Antibody side chains at an acidic and aromatic site on YdfB

How can an antibody cover a surface where carboxylates lie among aromatic rings? Acidic groups are costly to take out of water without polar partners, while rings favor close nonpolar contact. This site on the N-acetyltransferase domain of YdfB, an uncharacterized Bacillus subtilis protein, poses both problems at once. All structures and outcomes here come from a structure prediction model, so real binding may differ.

Target sequence: LVLKRIDEDIISHSTAFNSAYYEEYWNSVSQFASKGFGFAVLHGNHVVSECTSIFLGHNRAEMDIYTLEEYRGLGLAYCVANRFIAFCMENGIVPSWDCDICNNSSIALAAKLGFKTVTEYTIYYSG

Starting antibody Fv: VH: QITLKESGPTLVKPTQTLTLTCTFSGFSVDRPGVALSWIRQPPGKALEWLASIRREDRKYYNPSLKSRLTVTKDTSKNQVVLTMTNMDPVDTATYYCARFFSRAFDYWGQGTLVTVSS VL: DIQMTQSPSSLSTSVGDRVTITCRASQDIYYRLAWYQQKPGKAPKLLIYDADYLQSGVASRFSGSGSGTDFTFTISSLQPEDVATYFCQQQDSGTITFGQGTKLEIK

Predicted complex (target, then binder):
């Protein structure tokens, strides 16, 4: 398993955060590659877990996380999210996450990563 | 191509329940940062947010109207339904459905005028 | 609940003039403010999001600025097609509220 920054090649091999995904949030893959950031875990040629930015502005980044079902329970979401948060801290960016507070797995992961609730639909990293 | 369209009755009587359907295409409500929302505008007045629905069936309501509102979705049909109880003439307005995308409402339906009178 | 106070309520000016509209929030909303244009009988159209980001496909004469409680919307050179009502909108603390609007007309 290898952790890498998401680039256009990784996007072309992703089933979840593919080209259509980045076109929706960023208008184009090249705009994401230029201005955005994200991290992925690969198993061979397969992208198995990802944490990426879906919006960036005013030193804030909204993130999204996905792990292939057969790779869940291995701590990959935590690994890729920690790398994303570390990148944000290195660059003066405050990460946030559109997390369902009624979803216990997402809440548990958010707490483990150091997020705290600011609104019912958005949580922010506080350390 | 993203589209939203409101449908339902254009005339209701006081005390009746209003049911409006928003049929949408070109996007999914089950994506982070996306909400489908209901917003109304009485003639000549400001817009008023009513309700939003997001992924994982998360629902949000205007606190002043919460007791009268229910929002539901059927993602297999690309529909969101608003129910508003105990309608009154002051509820006469154009009702919009709109997509909230991260920071703002970027796509709006054309709106449907609902008149509440005897 | 966050109140949005928009001023002026109406404005009449000439083609080519600079137009400035303000919104004040009753509490700090950071950058969580958008501006919309609405023409008679039409749904609102998004112009500016997150205080100062221009929506894709919107003319560059439109701009926004501000943070916290005081926000400004500007049309650098008014065009005939800009006759409309303009609204601000906040989304903070789990609620959404709109300003009452500014009706813009040409002399």
């Amino acid at each position: 398993l290898v952790l890498k920054r998401i680039d256009e090649d990784i996007i072309s091999h992703s089933t979840a955060f593919n080209s259509a995904y980045y076109e929706e949030y960023w208008n184009s893959v090249s705009q994401f590659a230029s201005k955005g950031f994200g991290f992925a875990v690969l198993h061979g040629n397969h992208v198995v877990s990802e944490c990426t930015s879906i919006f960036l502005g005013h030193n804030r980044a909204e993130m999204d996380i996905y792990t292939l079902e057969e790779y869940r329970g291995l701590g990959l979401a935590y690994c890729v999210a920690n790398r994303f948060i570390a990148f944000c801290m290195e660059n003066g960016i405050v990460p946030s996450w559109d997390c369902d507070i009624c979803n216990n797995s997402s809440i548990a992961l958010a707490a483990k990563l150091g997020f705290k609730t600011v609104t019912e639909y958005t949580i922010y990293y506080s350390g | 191509q993203i589209t939203l369209k409101e449908s339902g009755p254009t005339l209701v009587k006081p005390t009746q329940t209003l049911t409006l359907t928003c049929t949408f295409s070109g996007f999914s409500v089950d994506r982070p940062g996306v909400a489908l929302s209901w917003i109304r505008q009485p003639p000549g007045k400001a817009l008023e947010w009513l309700a939003s629905i997001r992924r994982e069936d998360r629902k949000y309501y205007n606190p002043s109207l919460k007791s009268r509102l229910t929002v539901t979705k059927d993602t297999s049909k690309n529909q969101v339904v608003l129910t508003m109880t105990n309608m009154d003439p002051v509820d006469t307005a154009t009702y919009y459905c709109a997509r909230f995308f991260s920071r703002a409402f970027d796509y709006w339906g054309q709106g449907t005028l609902v008149t509440v009178s005897s | 609940d966050i109140q949005m106070t928009q001023s002026p309520s109406s404005l009449s000016t000439s083609v080519g003039d600079r137009v400035t509209i303000t919104c004040r929030a009753s509490q700090d909303i950071y950058y969580r403010l958008a501006w919309y244009q609405q023409k008679p009988g039409k749904a609102p159209k998004l112009l500016i999001y997150d205080a100062d980001y221009l929506q894709s496909g919107v003319a560059s004469r439109f701009s926004g600025s501000g943070s916290g409680t005081d926000f400004t919307f500007t049309i650098s050179s008014l065009q005939p097609e800009d006759v409309a009502t303009y609204f601000c909108q906040q989304q903070d603390s789990g609620t959404i509220t709109f300003g009452q609007g500014t009706k813009l007309e040409i002399k």

Numbering runs sequentially along each chain, without an antibody numbering scheme. Antibody residues are marked heavy or light, and unmarked residues belong to the target. Each variant is made from and compared with the parent sequence, the best design so far.

What does heavy R31F/light D50F do?

Prediction: Modelled affinity falls sharply. Heavy R31, in CDR-H1, forms a salt bridge with target E24; phenylalanine touches A20, Y21 and E24 but cannot pair with the charge. Light F50 keeps a backbone hydrogen bond to H58 and meets F55. The antibody shifts and loses backbone bonds to Y25 and D98, so the new nonpolar contacts may be poor compensation.

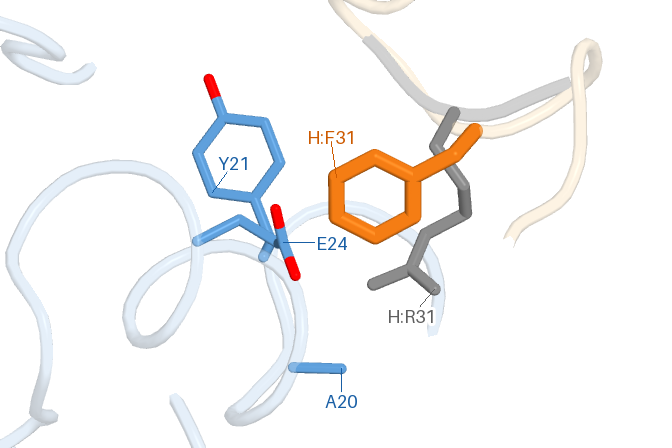
Heavy R31F near target A20, Y21 and E24, with the old binder laid onto the new pose, the old side chain gray, the new one orange and target residues blue. Dashes in these pictures mark polar contacts in a single prediction; some don't hold up in repeat predictions, and the text doesn't count them.

How does heavy F101H/light S93Q fare?

Prediction: The modelled interaction gets weaker. Heavy F101, in CDR-H3, lies against target E24 and Y25. Histidine stays on Y25 and hydrogen bonds to E24, while light 93 remains peripheral. Heavy R58 also loses its salt bridge with D98. The more polar ring may suit this patch less well, though the mutations are not separated.

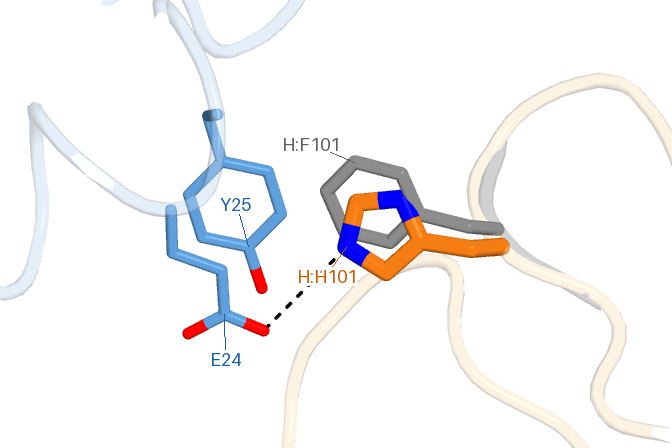
Heavy F101H beside target E24 and Y25.

What follows from heavy R58F/Y60F in CDR-H2?

Prediction: Computed affinity is about the same, and the parent sequence stays. Heavy 58 trades a salt bridge with target D98 for contact with I101, I123, Y124 and Y125, and heavy 60 moves from E120 and Y121 to Y124. In this altered pose, new packing may offset the lost charge pair.

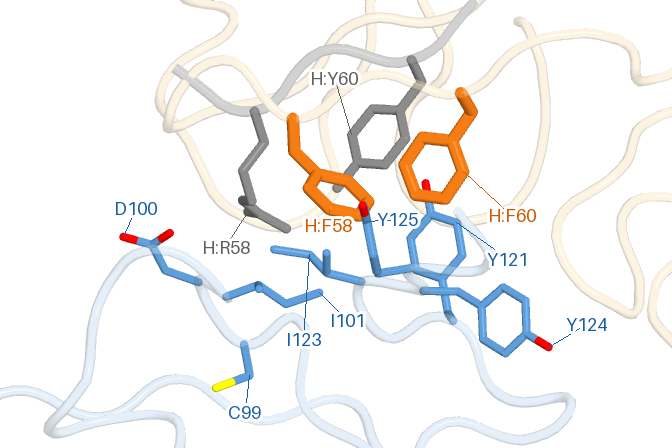
Heavy R58F/Y60F among target D100, I101, Y121, I123, Y124 and Y125.

What about heavy R54M/R103Y?

Prediction: The pair is predicted to impair binding severely. Heavy R54 pairs with target D98 and rests on Y121, while heavy R103 pairs with E62. The variant cannot be placed reliably, so its contacts are unknown. Removing two positive partners from an acidic surface is a plausible cause.

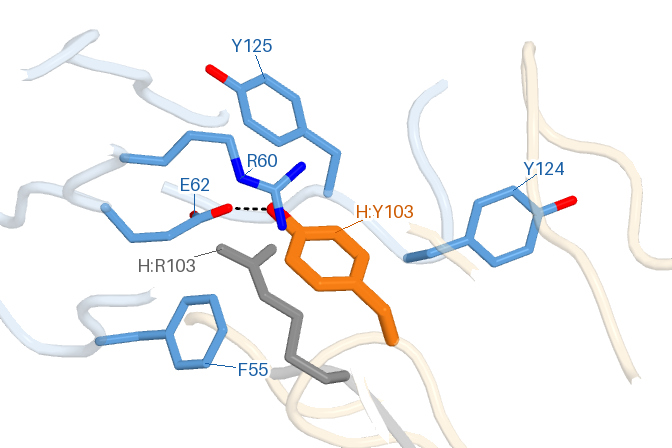
Heavy R103Y with target F55, R60, E62, Y124 and Y125.

How does heavy P32A/light D92Y compare?

Prediction: Modelled affinity rises, and both mutations enter the parent sequence. Like proline, heavy A32 makes a backbone hydrogen bond to target Y25 and touches D64. Light Y92, in CDR-L3, grazes T119 and Y124, where aspartate has no lasting contact. Heavy R55 exchanges a bond to the D98 backbone for a salt bridge with D64. That pairing or the removal of a negative charge could contribute.

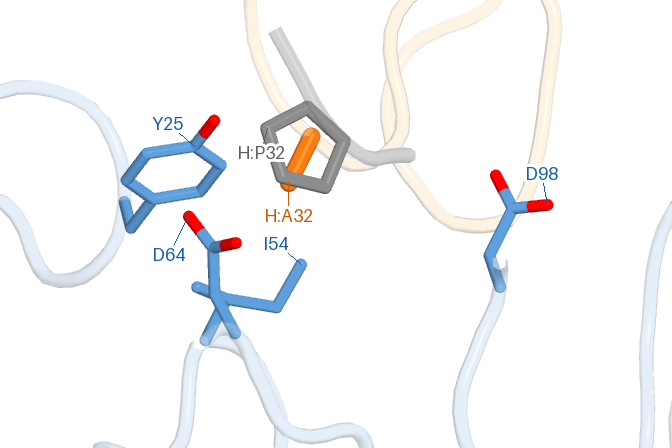
Heavy P32A near target Y25, I54, D64 and D98.

What happens with heavy R55Y/light Y53L?

Prediction: This variant is predicted to bind far more weakly. It replaces the arginine that pairs with target D64 and the CDR-L2 ring that lies against H58. Either loss could matter, but the model finds no dependable arrangement from which to read new contacts.

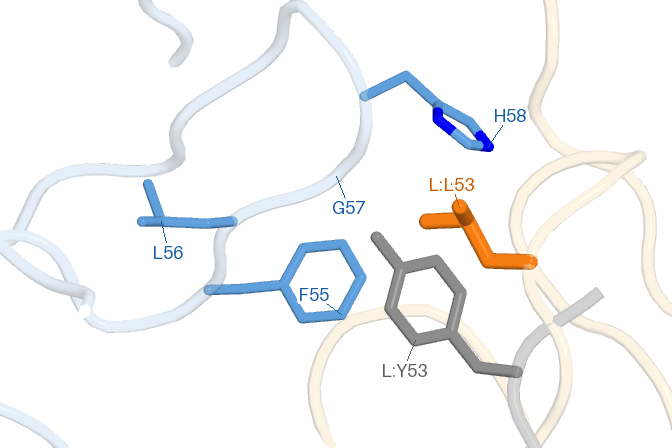
Light Y53L with target F55, L56, G57 and H58.

What does light R32F do on its own?

Prediction: Computed affinity is lower. In CDR-L1, the arginine only skims target T122 and Y124, whereas phenylalanine settles against R60 and Y124. However, light Y30 loses its hold on R60, and heavy F101 leaves E24. The ring may gain its contacts at the expense of others.

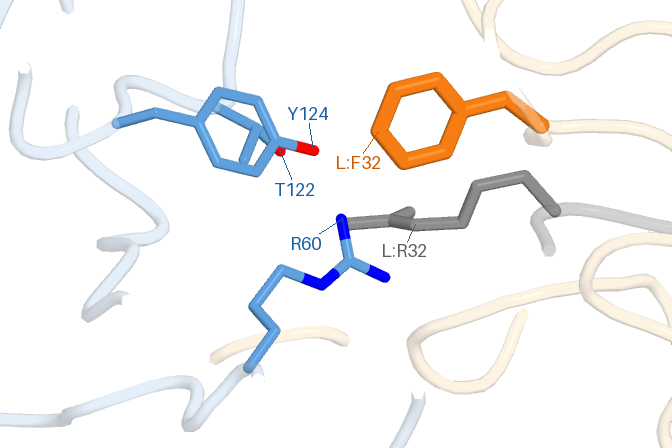
Light R32F beside target R60, T122 and Y124.

Where does heavy A32V/light Q91V lead?

Prediction: It is predicted to impair binding. Heavy V32 keeps alanine's contacts with target Y25 and D64, but light V91 gives up glutamine's hydrogen bond and packing with Y121. The salt bridge from heavy R55 to D64 also disappears, as does the hydrogen bond from light Y30 to R60. The cost may therefore be indirect, and neither valine can be singled out.

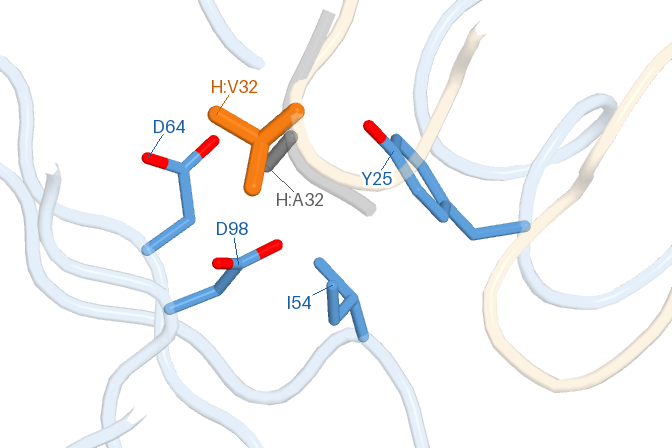
Heavy A32V near target Y25, I54, D64 and D98.

What is the effect of light Y30N/Q91N?

Prediction: The modelled interaction gets slightly stronger, and both mutations are carried forward. Light Y30 hydrogen bonds to target R60 and the H58 backbone, while asparagine only brushes R60. Light N91 lacks glutamine's contacts with Y121. These losses do not explain the gain.

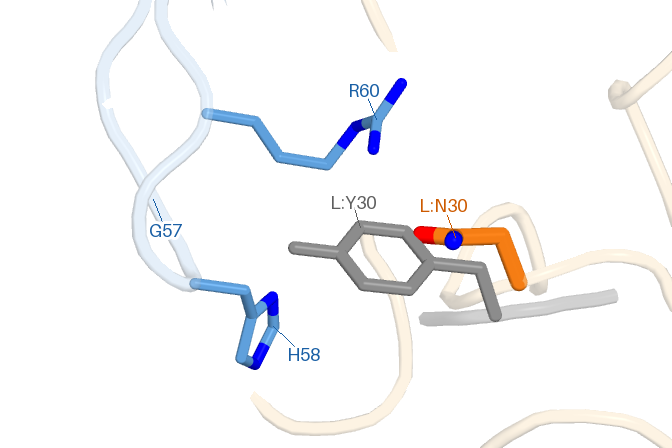
Light Y30N beside target G57, H58 and R60.

How does heavy R58L/light Y31Q fare?

Prediction: Expected affinity falls. Heavy L58 touches target D100 and C102 but cannot keep arginine's salt bridge, here made with D100. Heavy E56 also loses its hydrogen bond to N103. Light Q31 still meets target H58, though a flexible amide may cover histidine less well than a tyrosine ring does. Either mutation could be responsible.

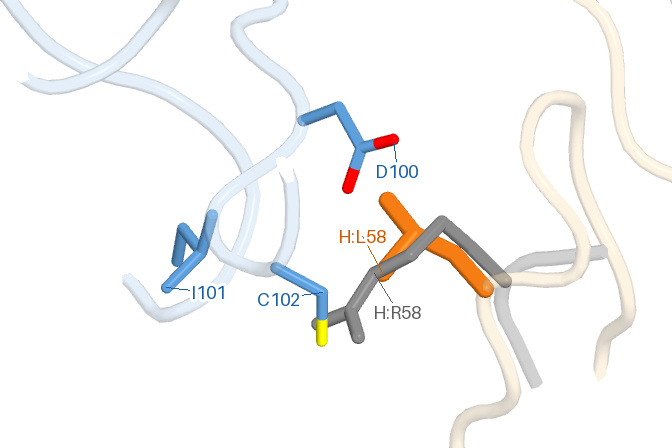
Heavy R58L with target D100, I101 and C102.

What does the reversion light N91Q do?

Prediction: Modelled affinity hardly moves, so light N91 stays. Glutamine regains its hydrogen bond and packing with target Y121 without evident net benefit. This suggests that the earlier slight gain comes from light Y30N.

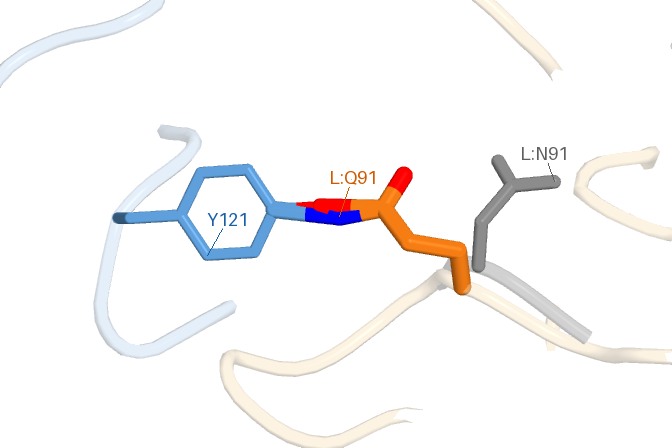
Light N91Q beside target Y121.

What happens with light Y92L?

Prediction: The variant is predicted to bind about as tightly, and light Y92 is retained. Tyrosine now rests on target V118 and T119, whereas leucine finds no consistent partner. The antibody repositions, with heavy R54 moving from Y121 to C99 and Y124. The ring at light 92 appears dispensable.

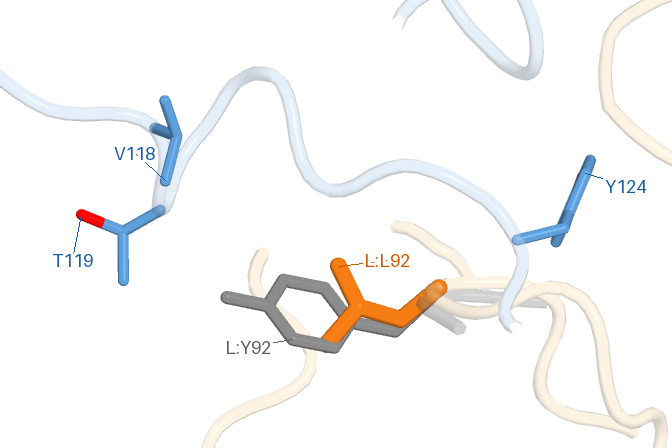
Light Y92L near target V118, T119 and Y124.

How does heavy A32P/light Y31D compare?

Prediction: Computed affinity is much lower. Heavy P32 keeps the contacts with target Y25 and D64 and adds D98. Light D31 stays against H58, adding a hydrogen bond to it and a salt bridge with R60. Yet the salt bridges from heavy R55 to D64 and heavy R99 to E24 are lost. Proline's rigidity, the missing ring or extra negative charge near an acidic site could each contribute.

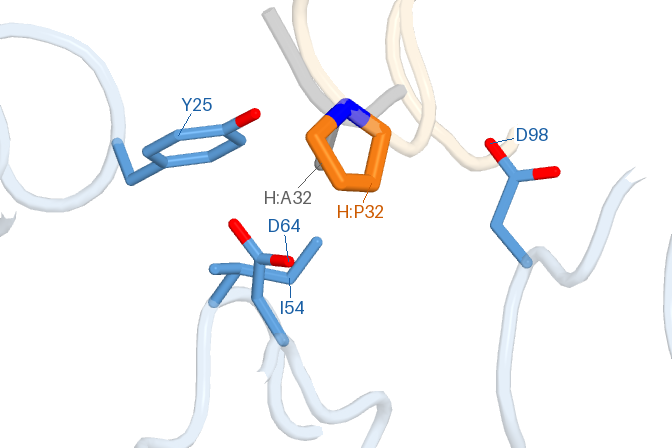
Heavy A32P with target Y25, I54, D64 and D98.

What follows from heavy S102L in CDR-H3?

Prediction: It is predicted to improve binding slightly and joins the parent sequence. Serine scarcely reaches target F55 and E62, while leucine fits against Y25, I54 and F55. Covering this hydrophobic patch probably supplies the gain, perhaps reduced by the loss of the salt bridge between heavy R99 and E24.

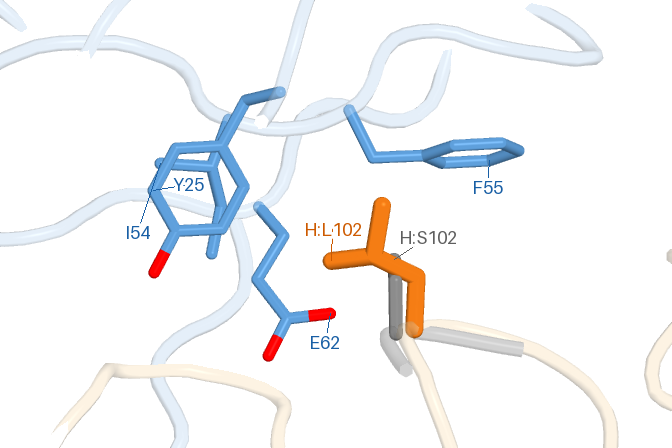
Heavy S102L among target Y25, I54, F55 and E62.

What about heavy E56Y/L102K?

Prediction: The modelled interaction gets weaker. Heavy Y56 removes a negative charge near target D100 and touches I101. Heavy K102 stays on Y25 and bonds to its backbone, but leaves I54 and F55 as the pose changes. Losing that nonpolar contact may outweigh any relief from charge repulsion.

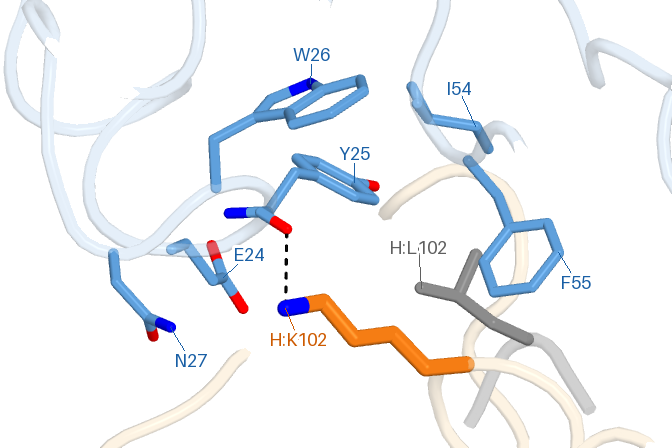
Heavy L102K near target E24, Y25, I54 and F55.

What does heavy F101I do alone?

Prediction: This variant is predicted to bind more weakly. Phenylalanine spans target E24 and Y25, but isoleucine reaches only Y25. Heavy R31 also loses its salt bridge with E24, and heavy L102 comes away from Y25. Together with the histidine variant, this suggests a preference for a broad nonpolar ring.

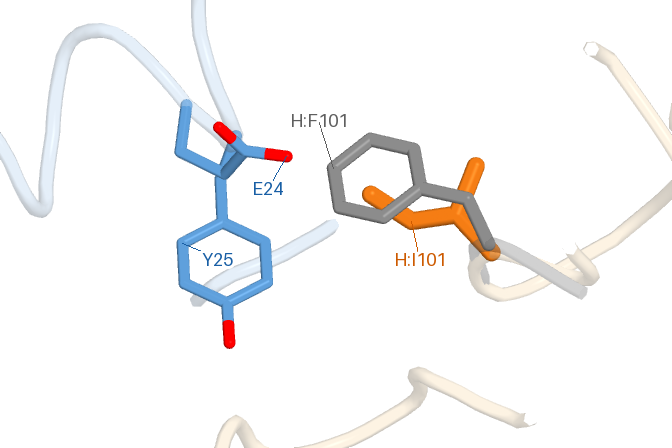
Heavy F101I beside target E24 and Y25.

Where does heavy R58G/light S93Y lead?

Prediction: Expected affinity is essentially unchanged, and neither mutation is kept. Glycine gives up the salt bridge with target D98 and makes only glancing contact with D100 and C102. Light Y93 lies against V118 and T119, where serine makes little contact. Heavy R54 gains a salt bridge with D100, which may help compensate.

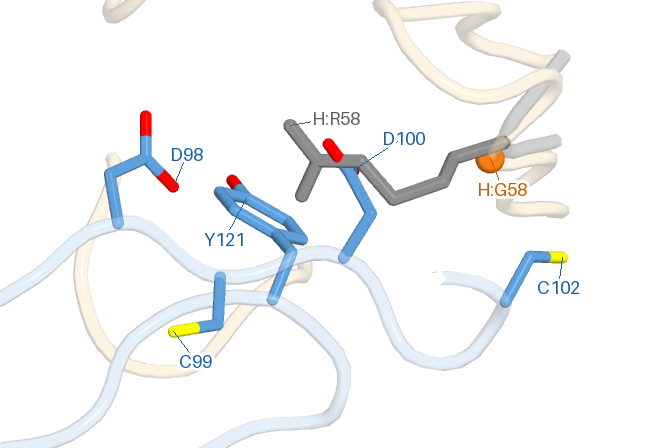
Heavy R58G near target D98, D100, C102 and Y121.

What is the effect of heavy A32M/R58H?

Prediction: The modelled interaction is about as strong, so the parent sequence stands. Heavy M32 keeps alanine's contacts and reaches target I54. Heavy H58 replaces the D98 salt bridge with a hydrogen bond to D100 and added contact with C102 and N103. These gains may balance the separation of heavy R55 from D64. Since methionine is accommodated, size alone is unlikely to explain the valine result at heavy 32.

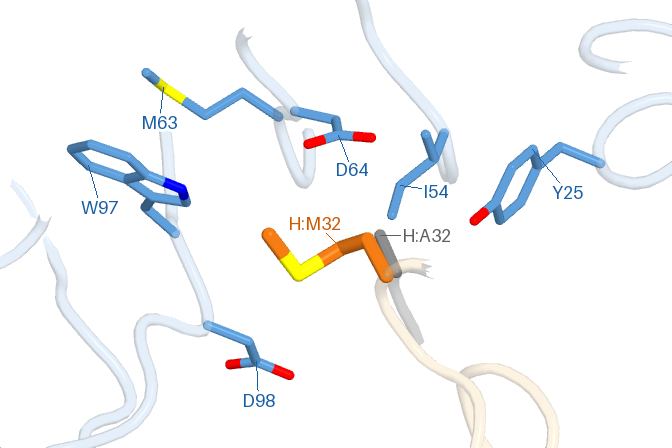
Heavy A32M among target Y25, I54, D64 and D98.

The best design overall carries heavy P32A/S102L and light Y30N/Q91N/D92Y. Its predicted affinity is much higher than that of the starting antibody, and its interface is modelled with confidence.

Final sequence: VH: QITLKESGPTLVKPTQTLTLTCTFSGFSVDRAGVALSWIRQPPGKALEWLASIRREDRKYYNPSLKSRLTVTKDTSKNQVVLTMTNMDPVDTATYYCARFFLRAFDYWGQGTLVTVSS VL: DIQMTQSPSSLSTSVGDRVTITCRASQDINYRLAWYQQKPGKAPKLLIYDADYLQSGVASRFSGSGSGTDFTFTISSLQPEDVATYFCQQNYSGTITFGQGTKLEIK

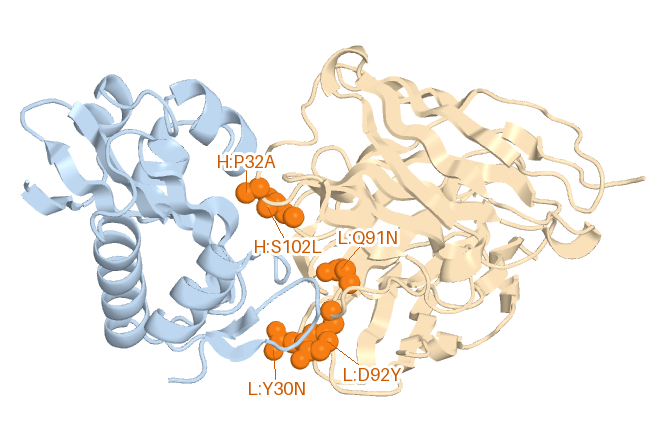
The whole final complex, with the target pale blue, the binder pale orange and side chains that differ from the start as orange spheres.

The predictions favor positive partners for this target's carboxylates: heavy R31 for E24, heavy R54 for D98, heavy R55 for D64 and heavy R103 for E62. Variants replacing these arginines have much lower predicted affinity, although each carries two mutations. Heavy R58 is more negotiable, with phenylalanine, glycine and histidine each tolerated alongside another change.

Between the charges, the predictions favor phenylalanine at heavy 101 against E24 and Y25, and leucine at heavy 102 against Y25, I54 and F55. Alanine suits heavy 32, whose backbone bonds to Y25. Around target H58, the favored arrangement has tyrosines at light 31 and 53 and hydrogen-bonding aspartates at light 50 and 52. Nearby, polar side chains are preferred, with light N30 bonding to R60 and light R32 to Y124 in the final model. Light 91 and 92 allow some variation.

The predictions argue against trading the main arginines for neutral bulk, putting a charge on the hydrophobic patch, or stripping the rings from around target H58. Any added contact needs to be weighed against what it displaces elsewhere in the interface.